# Antibody side chains at a PepSY domain surface

A methionine sits on one strand of the target, a PepSY domain-containing protein from Thermoproteaceae, near a loop carrying a lysine and a proline. The binder is an antibody Fv. All structures and changes in binding described here come from computation, and none from experiment.

Target sequence: MYYYEEAPIAAMGRTPAEARVYKYVECSVVEKSATALTAMCKPNTLIKIYKQEGEGVEYVVEFTDTDTGLTEKYRVDLSTAVVIRRYLESRSR

Starting design: VH: QVQLQESGPGLVAPSQSLSITCTVSGFSLSSYFMNWVRQPPGKGLEWLGMILQDGTAVYNSALKSRLSISKDNSKSQVFLKMNSLHTDDTARYYCARLYGSAMDYWGQGTTLTVSS VL: DIVLTQSPASLSASVGETVTITCRASGNVYNRLAWYQQKQGKSPQLLVYYGSKLADGVPSRFSGSGSGTQYSLKINSLQPDDFGSYYCQHSVWLPYTFGGGTKLEIK

Numbering is sequential along each chain. Binder residues are marked VH or VL, and unmarked residues belong to the target. Each trial is compared with the working design, the best so far. The starting design has no reliably modeled position on the target.

## The heavy- and light-chain loops

As a result of VH F33A + VH S101N + VL S91T, predicted affinity falls. The swaps remove a ring from CDR-H1 and enlarge small polar residues in CDR-H3 and CDR-L3. Neither version docks convincingly, so contacts cannot explain the loss.

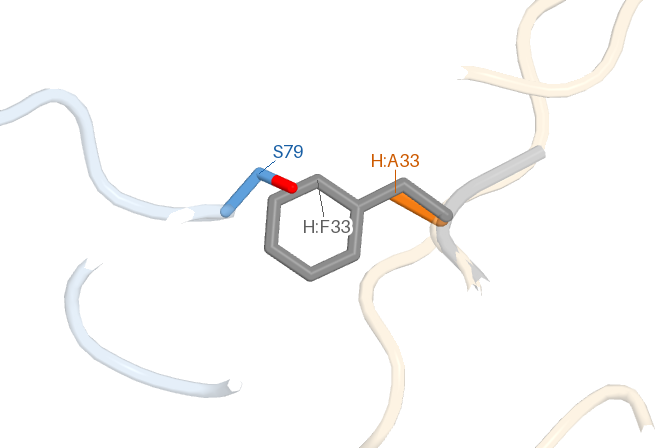
VH F33A near Ser79, with the old binder laid onto the new pose, the old side chain gray, the new one orange and target residues blue. Throughout, dashed lines are the polar contacts of just the one model drawn; a bond that most other predictions lack is treated as absent in the text.

The VL W93F variant is assessed next, and its predicted binding is weaker than the working design's. This CDR-L3 position stays aromatic but loses bulk and a hydrogen-bond donor. Placement remains uncertain.

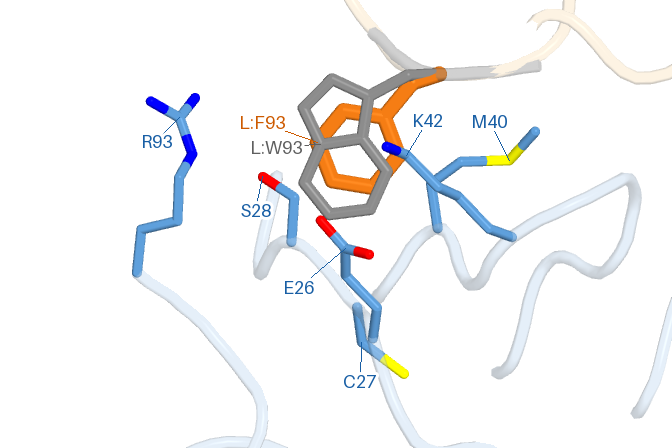
VL W93F with Glu26, Cys27, Ser28, Met40 and Lys42.

The model suggests that VL Y30F loosens binding. Only a hydroxyl is removed from CDR-L1, and no dependable complex shows whether it had a partner.

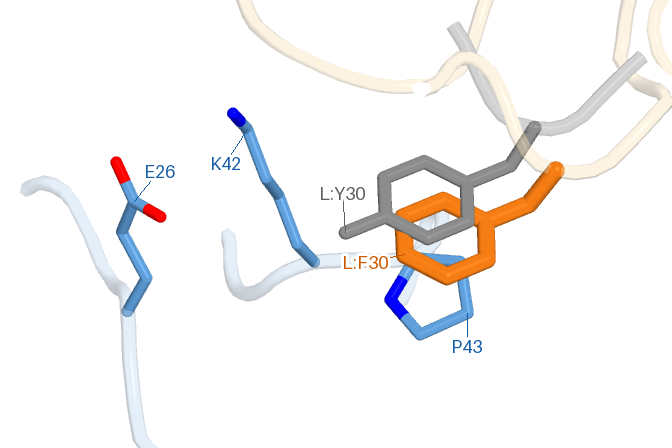
VL Y30F with Glu26, Lys42 and Pro43.

The sequence containing VH Q53P is predicted to bind more loosely. Proline restricts the CDR-H2 backbone and gives up glutamine's polar amide, but the pose is too uncertain to say whether either matters.

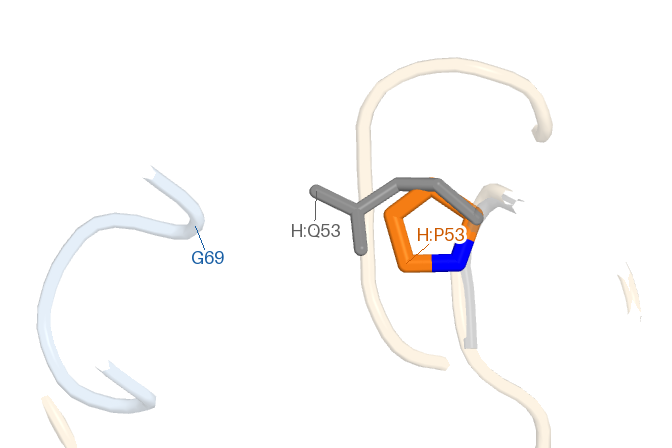
VH Q53P beside Gly69.

With VH T56L + VH G100N + VL R32K, computed affinity drops. CDR-H2 becomes more hydrophobic, CDR-H3 loses a flexible glycine, and CDR-L1 trades one cation for another. The structure is again unreliable.

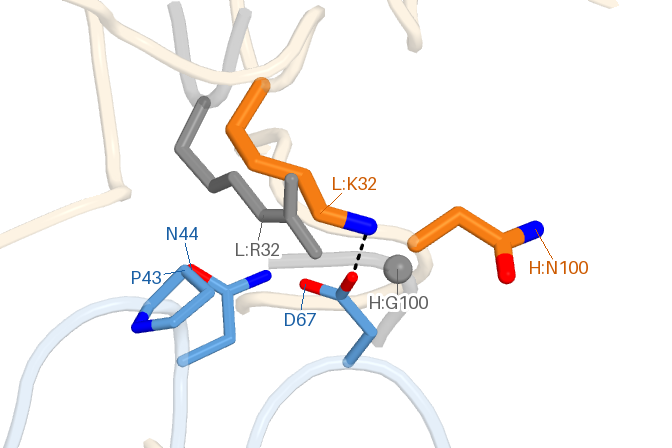
VL R32K and VH G100N with Pro43, Asn44 and Asp67.

VL R32K is then assessed alone, and its predicted binding is also weaker. Lysine keeps the charge but lacks arginine's flat, multiply hydrogen-bonding tip. That difference may matter, although no trustworthy contacts confirm it.

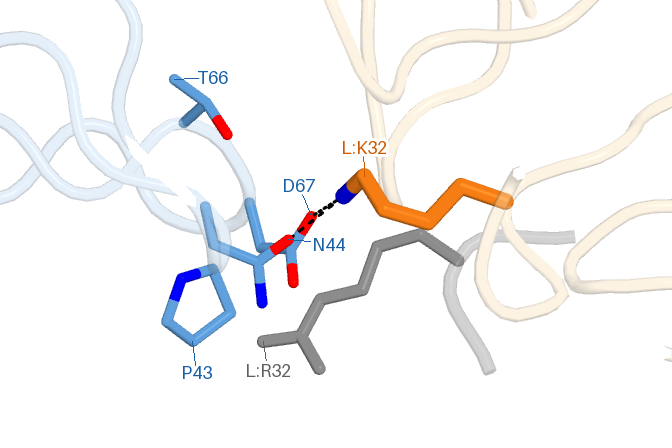
VL R32K with Pro43, Asn44, Thr66 and Asp67.

Modeling suggests that VH T56Y + VL V92Y + VL W93Y loosens binding. Tyrosines in CDR-H2 and CDR-L3 offer rings and hydroxyls, yet the Fv finds no settled position. The starting sequence remains the working design.

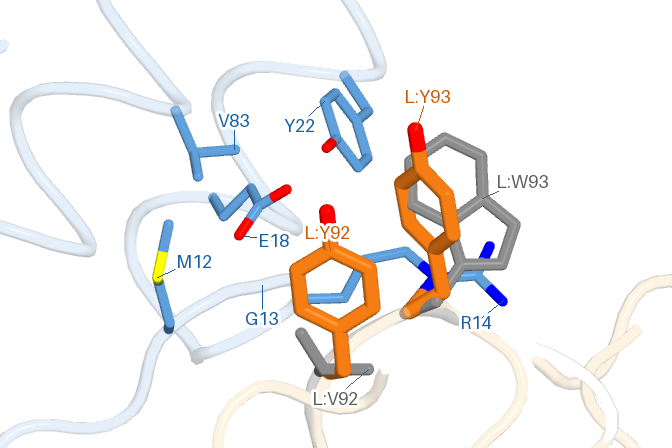
VL W93Y and VL V92Y near Met12, Arg14, Glu18 and Tyr22, with the old binder laid onto the new pose.

## The strands around Leu46 and the Lys42 loop

The sequence containing VH V58L is predicted to bind more tightly, and it becomes the working design. A credible pose now appears, with VH Leu58 of CDR-H2 resting against Leu46. Leucine reaches one carbon farther than valine, which plausibly lets it meet this hydrophobic strand residue.

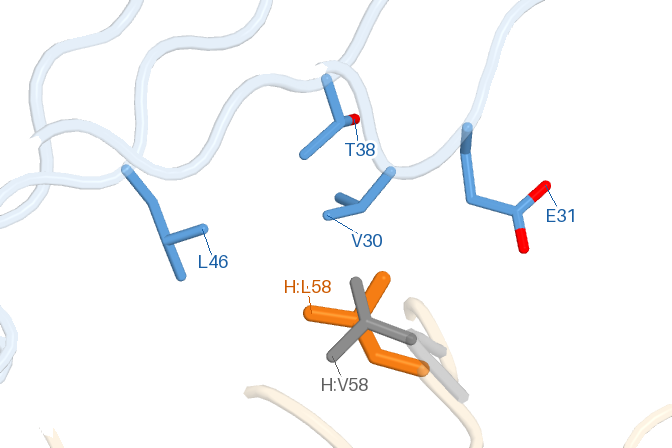
VH V58L with Val30, Glu31, Thr38 and Leu46.

As a result of VH F33L + VH G100R + VL W93F, much predicted affinity is lost. Beforehand, VH Phe33 lies against Thr64 and Thr66, and VH Gly100 forms a main-chain hydrogen bond with Asp67. VL Trp93 covers Glu26, Cys27, Ser28 and Lys42. The variant has no dependable pose, and no single swap can be blamed.

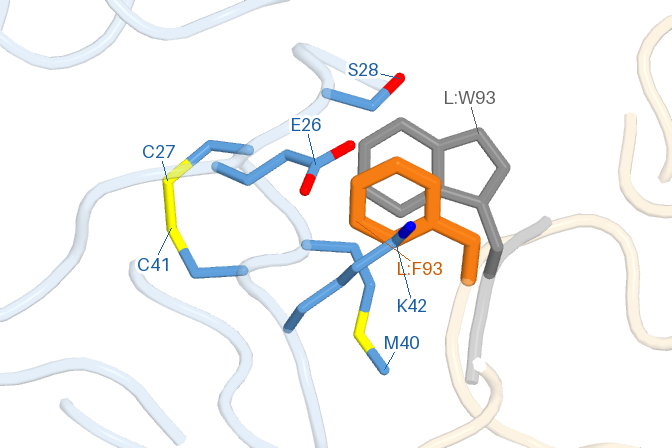
VL W93F with Glu26, Cys27, Ser28, Met40 and Lys42.

For the VH L52T + VH S101G + VL V92I variant, predicted binding is far weaker. In the working design, VH Leu52 touches Leu46, VH Ser101 hydrogen-bonds to Asp67, and VL Val92 sits against Lys42 and Pro43. Shortening the leucine, deleting the hydroxyl or enlarging the valine could each disturb the fit, and the pose becomes uncertain.

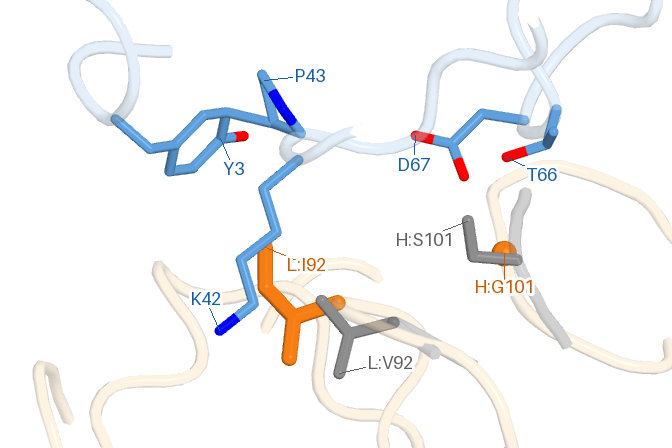
VL V92I and VH S101G with Lys42, Pro43, Thr66 and Asp67.

The modeled complex suggests that VH F33L + VL Y30N + VL W93F greatly tightens binding, and all three swaps are carried forward. VL Asn30 hydrogen-bonds to Lys42, where tyrosine leaned on Lys42 and Pro43. VL Phe93 keeps the tryptophan's partners and adds Met40, whose thioether suits an aromatic ring. VH Leu33 keeps Thr64 and exchanges Thr66 for Gly69. Elsewhere, VH Gln53 bonds to Thr71, VH Thr56 meets Lys48 and VH Leu58 reaches Thr38, while VH Leu52 leaves Leu46 and VL Val92 leaves Pro43.

Two of these swaps fared badly alongside VH G100R, and VL W93F also lost ground alone. This points to VL Asn30 or its interplay with the others, although no variant isolates it.

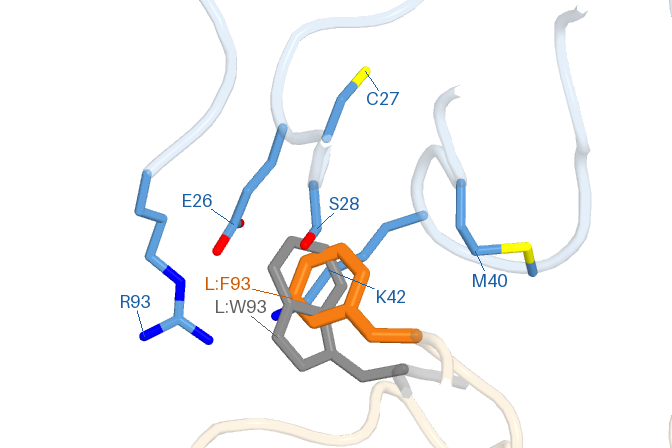
VL W93F with Glu26, Cys27, Ser28, Met40, Lys42 and Arg93.

The sequence containing VH S31E + VH L33F + VL F93L is predicted to bind much more loosely. VH Glu31 loses serine's glancing contact with Thr68. VL Leu93 keeps Cys27, Met40 and Lys42 but not Glu26 or Ser28, perhaps because it lacks a broad, flat face. VH Phe33 adds Leu46 and Thr66, yet the CDR-H2 contacts with Thr71, Lys48 and Thr38 disappear. Extra packing at one position does not ensure a better interface.

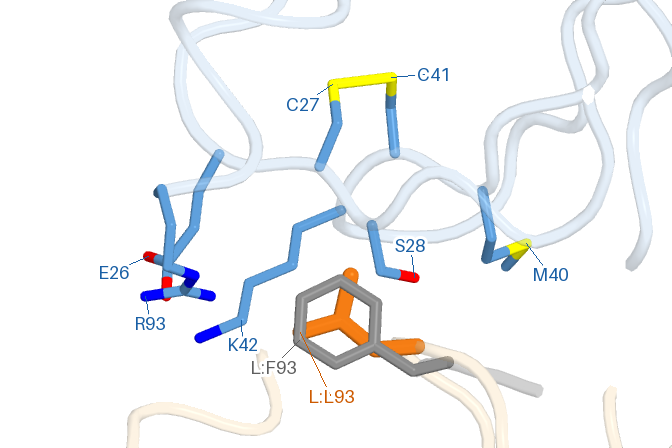
VL F93L with Glu26, Cys27, Ser28, Met40 and Lys42.

## Glu62, the Asp67 loop and the light-chain edge

With VH D54S, predicted affinity declines. VH Asp54 of CDR-H2 lies close to the like-charged Glu62, and serine replaces that apparent repulsion with a hydrogen bond. VH Leu52 also regains Leu46, and VH Gln53 bonds to the Thr71 backbone. These changes look favorable and leave the decline unexplained.

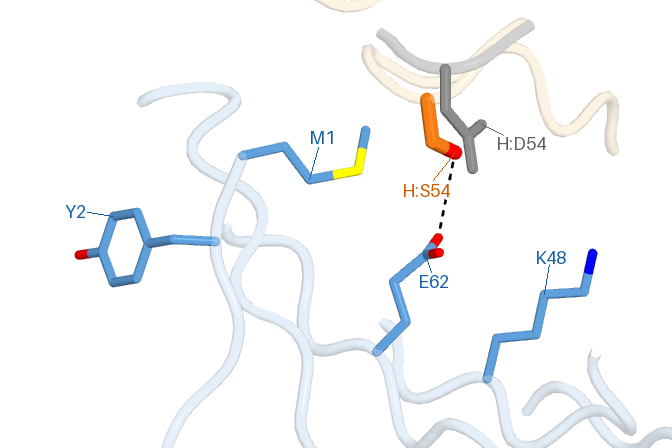
VH D54S with Lys48 and Glu62.

The VH S30E + VL N30T + VL Y96I variant also shows weaker predicted binding than the working design. VH position 30 has no lasting contact either way. VL Thr30 only grazes Lys42 and Pro43, without asparagine's hydrogen bond, and VL Ile96 loses tyrosine's light touch on Thr66. VH Tyr99 gains Thr68, but VH Ser101 loses its packing against Thr66 and its bond to the Asp67 backbone. The missing hydrogen bonds are a plausible cause.

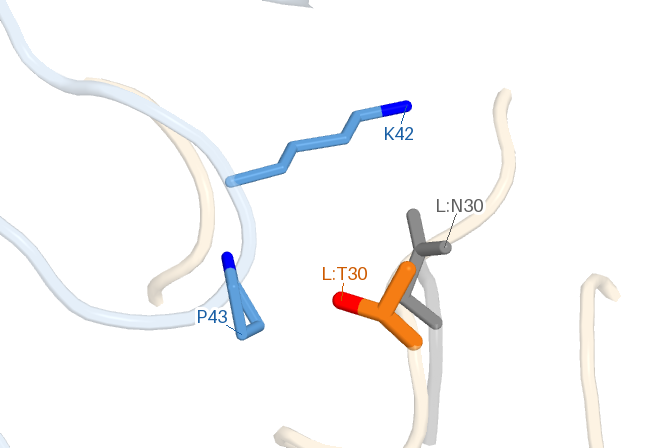
VL N30T with Lys42 and Pro43.

The modeled complex suggests that VH D54A + VL F93L + VL Y96R sharply loosens binding. Alanine removes the charge near Glu62 but makes no steady contact. VL Arg96 hydrogen-bonds to Thr66, while VL Leu93 gives up Glu26 and Cys27. The Fv shifts, gaining contacts with Pro43, Asp67 and Thr68, but VH Leu33 leaves Thr64 and VH Gln53 loses its bonds to Gly69 and Thr71. Both variants with VL Leu93 fare much worse, which suggests that the ring matters, though each carries other swaps.

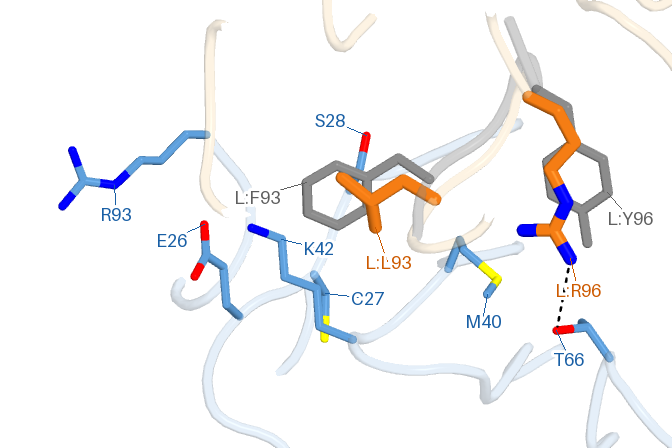
VL F93L and VL Y96R with Ser28, Met40, Lys42 and Thr66.

The sequence containing VH Q53P + VH D54S + VH G100R is predicted to bind more tightly, and it becomes the working design. VH Pro53 stays against Gly69 but gives up glutamine's hydrogen bonds to Gly69 and Thr71. VH Ser54 bonds to Glu62 in place of the like-charge pairing. VH Arg100 keeps glycine's main-chain bond with Asp67 and shows no salt bridge. VH Leu33 gains Thr66 and VH Leu52 gains Leu46 and Thr64, while VH Ser101 loses its packing against Thr66 and its bond to the Asp67 backbone.

Each of these swaps appeared earlier in a less favorable variant, so their value seems to depend on context. Proline may shape CDR-H2 to suit the serine and leucine beside it, but the gain can be credited only to the combination.

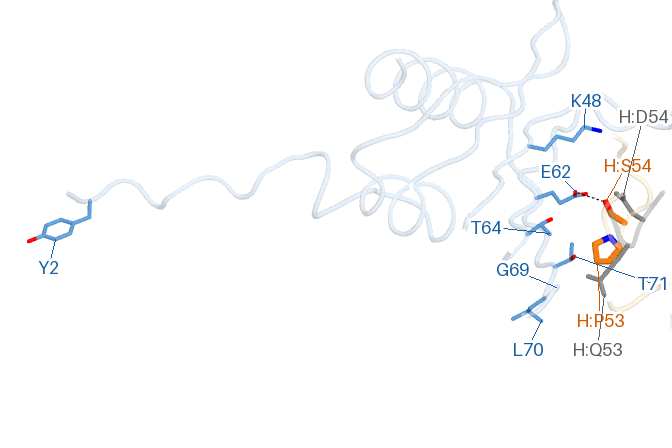
VH Q53P and VH D54S with Lys48, Glu62, Thr64, Gly69 and Thr71.

## The assembled interface

This last design is the best overall, with a confidently modeled interface and far stronger predicted binding than the start. It carries VH F33L + Q53P + D54S + V58L + G100R and VL Y30N + W93F.

Final design: VH: QVQLQESGPGLVAPSQSLSITCTVSGFSLSSYLMNWVRQPPGKGLEWLGMILPSGTALYNSALKSRLSISKDNSKSQVFLKMNSLHTDDTARYYCARLYRSAMDYWGQGTTLTVSS VL: DIVLTQSPASLSASVGETVTITCRASGNVNNRLAWYQQKQGKSPQLLVYYGSKLADGVPSRFSGSGSGTQYSLKINSLQPDDFGSYYCQHSVFLPYTFGGGTKLEIK

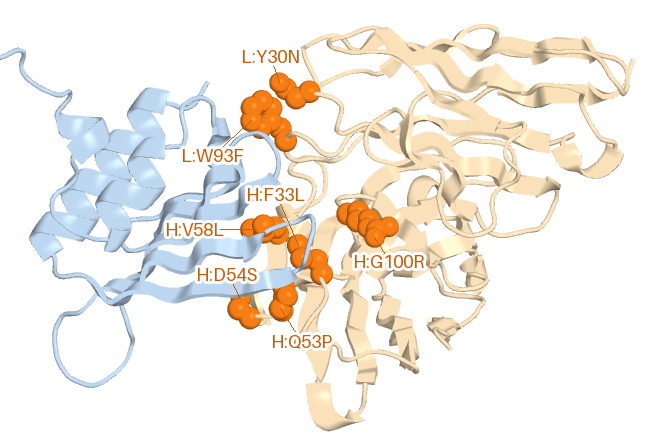
The final complex, with the target pale blue, the binder pale orange and side chains that differ from the start as orange spheres.

On the strands, the predictions favor medium-sized hydrophobic side chains. VH Leu58, the only swap to help on its own, covers Thr38 and Leu46. VH Leu52 covers Leu46 and Thr64, and VH Leu33 covers Thr64 and Thr66. The patch formed by Glu26, Cys27, Ser28, Met40 and Lys42 appears to suit an aromatic ring, supplied by VL Phe93, while VL Leu94 rests on Val30.

The charged residues are matched by polar partners. Lys42 bonds to VL Asn30 and the VL Asn28 backbone. Asp67 is held by VH Ser101, the VH Arg100 backbone, VL Tyr50 and a salt bridge from VL Arg32. VH Thr56 bonds to Lys48, and framework VH Lys64 pairs with Glu31. A serine at VH 54 facing Glu62 is favored only together with VH Pro53 and VH Arg100.

The predictions disfavor lysine at VL 32 and, less certainly because other swaps accompany them, leucine at VL 93, threonine at VL 30 or VH 52, and loss of the VH Ser101 hydroxyl. They also favor judging swaps in combination, since a new hydrogen bond or added packing can coincide with weaker computed binding.